Substitutions in a nanobody against a Methylococcaceae toxin

The target is a toxin from Methylococcaceae, possibly a single domain of it: MQPYVLTQLAANDLKDIARYTLGQWGKKQSLQYANLLEKRFQEIADSTVISRSFSNLYPQIRVTHCEHHYIFYVHDEGERPCILAVLHERMDLVSRLPDRLG

The starting binder is a nanobody: QVQLVESGGGSVQAGGSLRLSCAASGRTPLIKIMAWFRQAPGKERENVAVIEVFTGNTYYAESVKGRFTISRDNAKNTVYLQMNSLKPEDTAVYYCAAIRLKLADDTDPGEKYYWGQGTQVTVSS

Every structure and binding outcome here is computed, and nothing has been measured. Residues are numbered sequentially along each chain, not by an antibody scheme.

In CDR1, the binder's Arg27 forms a salt bridge with target Glu79, Pro29 rests against Gln60, Val74 and Asp76, and Leu30 touches Cys82. In CDR2, Phe54 lies against target Tyr58, Pro98 and Leu101, with a backbone hydrogen bond to Tyr58, while Glu52 and Thr55 meet Gly102. Framework Asn74 hydrogen-bonds to the backbone of target Leu57.

In CDR3, the binder's Leu101 touches target Thr7 and Leu101, and Leu103 covers Val5 and Thr7. Binder Lys102 and Ala104 pair backbone to backbone with target Gln8 and Leu6, respectively. Each trial alters the current lead, the best design so far, and is compared with it.

1. Problem: With P29S+D105E, is the binder predicted to become less sticky? Solution: No, it becomes stickier. Binder Ser29 keeps target Val74, gives up Gln60 and hydrogen-bonds to Asp76, which proline's side chain cannot do. Asp105 had no steady partner, whereas the longer Glu105 forms a salt bridge with target Arg80. Either gain could be responsible, and both substitutions enter the current lead.

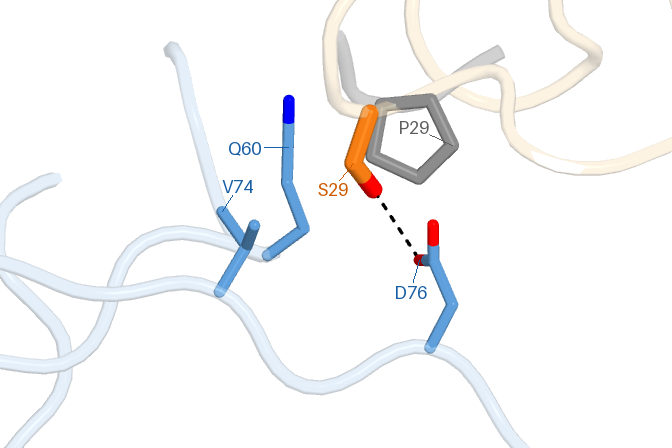
P29S beside target Gln60, Val74 and Asp76, with the old side chain gray, the new one orange and target residues blue. Throughout, dashed lines are the polar contacts of just the one model drawn; the discussion ignores those that don't recur across predictions.

2. Problem: Should we expect L30F+F54Q to boost binding? Solution: No, expect a steep decline. The variant has no reliable bound structure. Glutamine may poorly replace the binder's Phe54 ring, which in the current lead meets target Tyr58, Ile61, Pro98 and Leu101, but extra bulk near Cys82 could also matter.

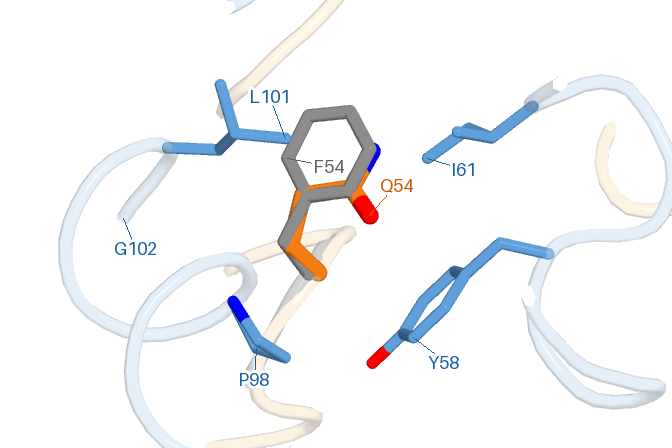
F54Q laid onto the earlier design's pose, near target Tyr58, Ile61, Pro98 and Leu101.

3. Problem: Does T55G make the modelled association less stable? Solution: No, stability is about the same. Binder position 55 loses target Gly102 and takes over the backbone hydrogen bond to Tyr58 from Phe54, while Ser29 adds a backbone bond to Asp76. The exchanges seem to balance, and Thr55 stays.

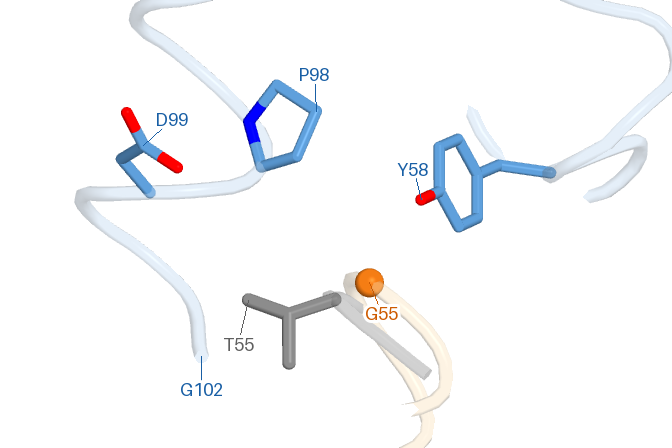
T55G with target Tyr58, Pro98, Asp99 and Gly102.

4. Problem: Does K102Y+L103E leave the binder less sticky in the prediction? Solution: Yes, far less sticky. No trustworthy placement emerges. Glutamate would put a charge where leucine covered target Val5 and Thr7, a plausible cost, though tyrosine might also disturb the pairing with Gln8.

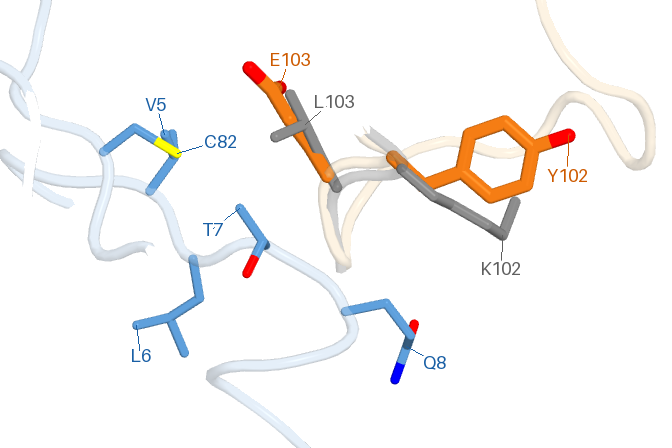
K102Y+L103E near target Val5, Thr7 and Gln8.

5. Problem: Should we expect a binding boost from F54K+L101N? Solution: No, expect a large decline. The variant's position on the target is uncertain. Both substitutions remove hydrophobic side chains that touched target Leu101, which probably makes a poor neighbor for charged or polar replacements.

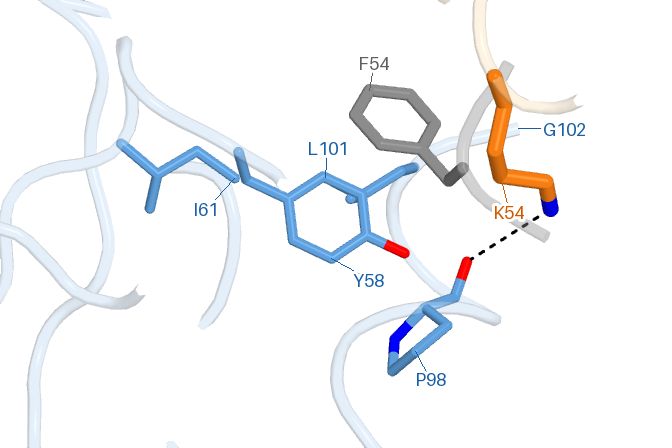
F54K near target Tyr58, Ile61, Pro98 and Leu101.

6. Problem: Does S29F destabilize the computed complex? Solution: Yes, the association becomes less stable. The binder's new ring touches target Val74, Asp76 and Cys82, but serine's hydrogen bond to Asp76 is gone. A small donor apparently suits this acidic neighbor better than hydrophobic bulk.

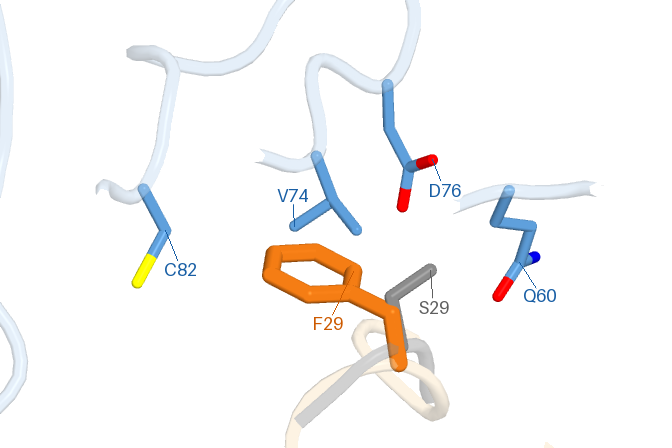
S29F with target Gln60, Val74, Asp76 and Cys82.

7. Problem: Is the F54H variant predicted to be less sticky? Solution: No, about equally sticky. Of phenylalanine's target partners, histidine keeps only Leu101, and the bond to Tyr58 disappears. Binder Ser29 gains a backbone bond to Asp76, which may compensate. A flat ring of similar size seems tolerable, but Phe54 stays.

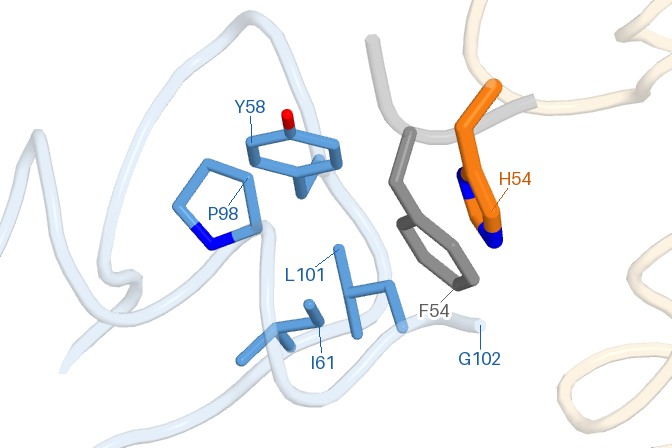
F54H with target Tyr58, Ile61, Pro98 and Leu101.

8. Problem: Should we expect L103M to improve binding? Solution: No, expect little change. Methionine preserves the contacts with target Val5 and Thr7 and reaches Cys82, while binder Arg27 gains a salt bridge with Asp76. Either hydrophobic side chain appears adequate, and leucine remains.

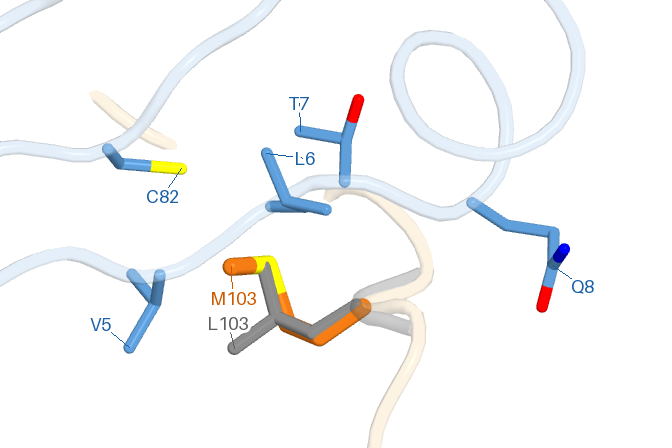
L103M with target Val5, Thr7 and Cys82.

9. Problem: Does L30F+F54Y make the predicted association less stable? Solution: Yes, it becomes less stable. Binder Phe30 spreads from target Cys82 onto Val5 and Val74. Tyr54 keeps Leu101 but leaves Tyr58, Ile61 and Pro98 for Gln60 and Val74. Binder Ser29 moves from Val74 to Glu79, and Arg27 loses its salt bridge there. The larger side chains seem to shift the binder unfavorably.

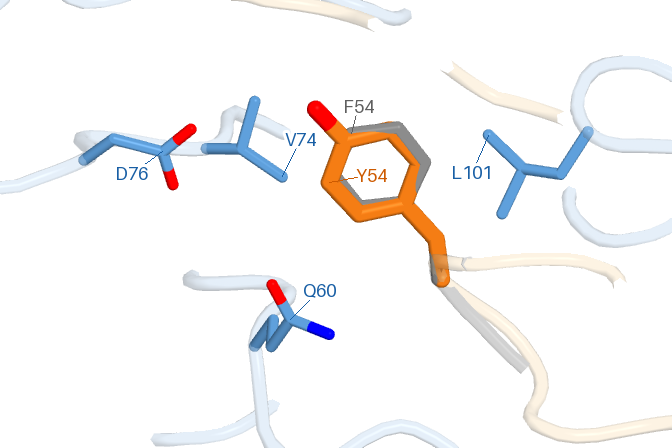
F54Y, with the old binder laid onto the new pose, near target Gln60, Val74, Asp76 and Leu101.

10. Problem: With T28A, does the modelled binder become less sticky? Solution: No, it becomes stickier. Both threonine and alanine only graze target Asp76, but neighboring binder Ser29 gains a backbone hydrogen bond to it. Removing the branched side chain may let CDR1 settle, although that bond also appeared in trials 3 and 7 without a net gain. Ala28 joins the current lead.

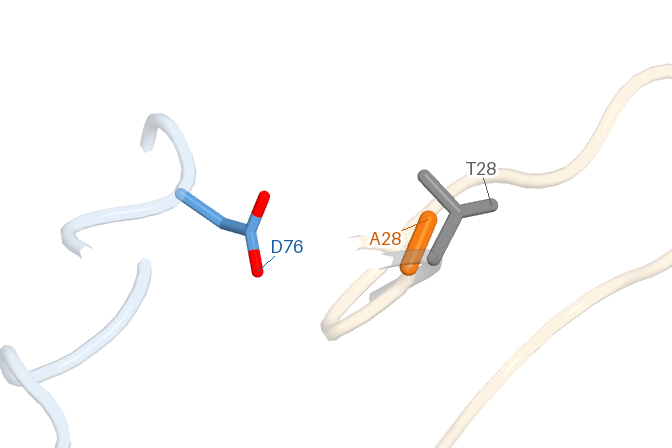
T28A beside target Asp76.

11. Problem: Should we expect F54M to strengthen binding? Solution: No, expect a decline. Methionine retains the backbone bond to target Tyr58, keeps touching Tyr58, Ile61 and Leu101, and adds Pro98. These contacts do not explain the loss; perhaps a rigid ring fits better than a flexible chain.

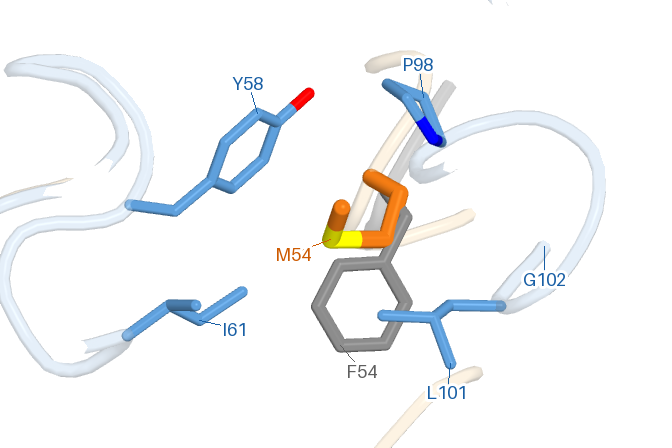
F54M with target Tyr58, Ile61, Pro98 and Leu101.

12. Problem: Does A104Q lower the computed stability of the association? Solution: No, stability is about the same. Glutamine preserves the backbone pairing and packing with target Leu6 and extends to Ala11. The extra reach brings no evident benefit, so alanine stays.

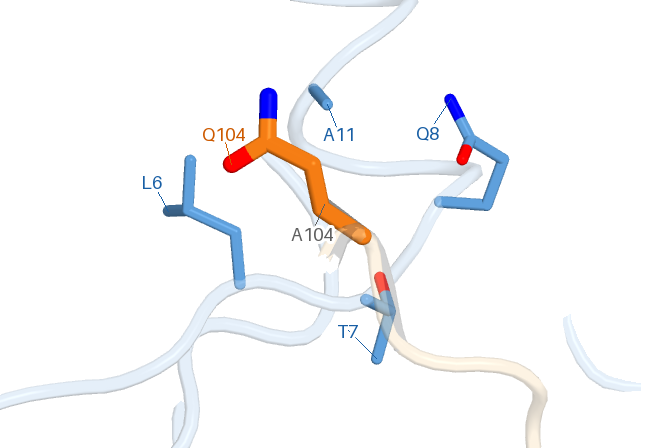
A104Q with target Leu6, Thr7, Gln8 and Ala11.

13. Problem: Is K102N+A104Y predicted to make the binder less sticky? Solution: Yes, less sticky. The backbone pairing survives, but the shorter Asn102 no longer lies against target Gln8, while Tyr104 keeps Leu6 and adds Ala11. Lost packing or the bulky ring could be responsible.

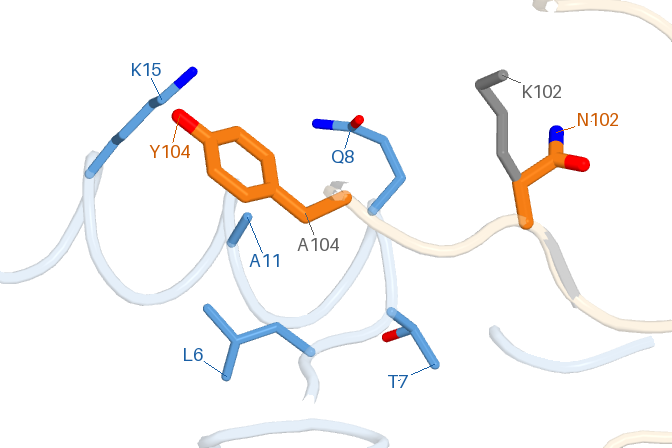
K102N+A104Y with target Leu6, Gln8, Ala11 and Lys15.

14. Problem: Should we expect L30N+L101W to boost binding? Solution: No, expect a sharp decline. Binder Leu30 sat against target Cys82, whereas polar Asn30 only brushes Cys82 and Val74. Binder Trp101 keeps target Thr7 and Leu101 and adds Leu84. Poorer hydrophobic cover or crowding by tryptophan may explain the drop.

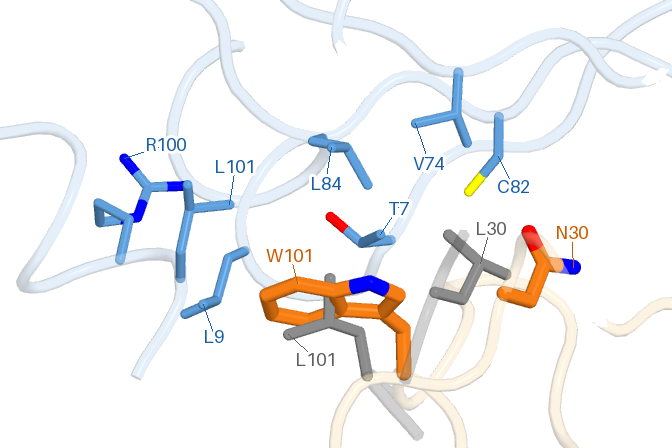
L30N+L101W with target Thr7, Val74, Cys82, Leu84 and Leu101.

15. Problem: Does T55G+G110N make the modelled association less stable? Solution: No, it becomes more stable. Binder Thr55 now only skims target Pro98 and Gly102. Glycine again takes over the Tyr58 backbone bond from Phe54, which also loses Ile61. Binder position 110 has no steady target contact before or after. T55G alone was neutral before T28A, so the gain may involve Asn110 or the changed background, and the contacts leave it unexplained. Both substitutions enter the current lead.

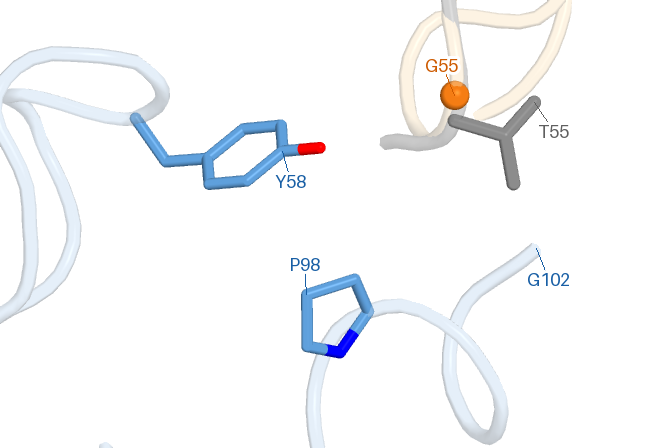
T55G with target Tyr58, Pro98 and Gly102.

16. Problem: With K102L+A104G, is the binder predicted to be less sticky? Solution: Yes, much less sticky. Leu102 keeps lysine's contacts with target Gln8, but Gly104 retains only the backbone bond to Leu6, without the packing. Binder Ala28 also loses a backbone bond to Asp76, and Phe54 loses Gly102. Glycine may loosen CDR3, though removing lysine's charge could contribute.

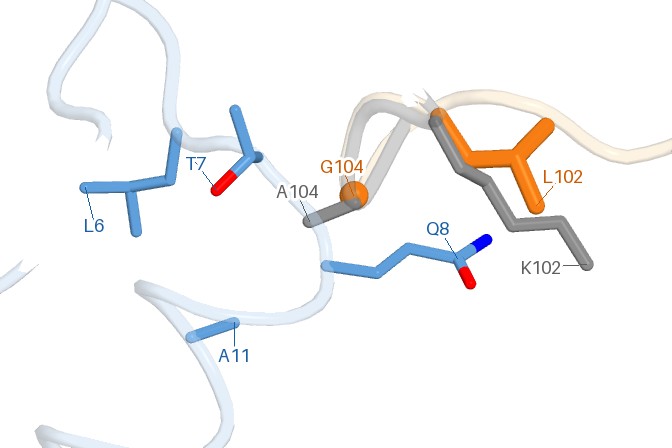
K102L+A104G with target Leu6, Thr7, Gln8 and Ala11.

The best design comes from trial 15 and carries T28A+P29S+T55G+D105E+G110N. It is predicted to bind far better than the start, with a confidently modelled interface.

Its sequence is: QVQLVESGGGSVQAGGSLRLSCAASGRASLIKIMAWFRQAPGKERENVAVIEVFGGNTYYAESVKGRFTISRDNAKNTVYLQMNSLKPEDTAVYYCAAIRLKLAEDTDPNEKYYWGQGTQVTVSS

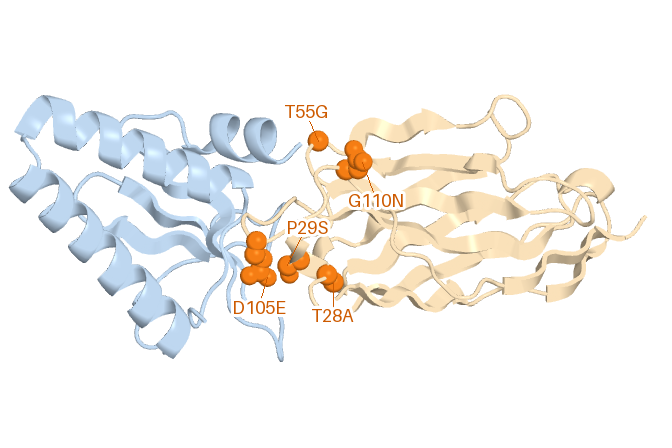
The whole final complex, with the target pale blue, the binder pale orange and side chains that differ from the start as orange spheres.

Against this target, the predictions favor a CDR3 whose positions 102 and 104 pair with the backbone of target Gln8 and Leu6. Lysine suits 102, and alanine or glutamine suits 104. Leucine at binder 101 and leucine or methionine at 103 cover the surface around target Thr7, while Glu105 reaches Arg80.

In CDR1, they favor small residues at 28 and 29, with Ser29 donating a hydrogen bond to target Asp76, alongside Arg27 facing Glu79 and Leu30 on Cys82. In CDR2, they favor a compact ring at 54, phenylalanine or possibly histidine, against target Leu101. The best design combines it with Gly55, bonded to Tyr58, and the distant Asn110.

The predictions argue against phenylalanine at binder 29 and methionine at 54. Less certainly, because these substitutions came in pairs, they discourage glutamine, lysine or tyrosine at 54, polar residues at 30, 101 or 103, larger side chains at 30 or 101, replacing Lys102, and glycine or tyrosine at 104.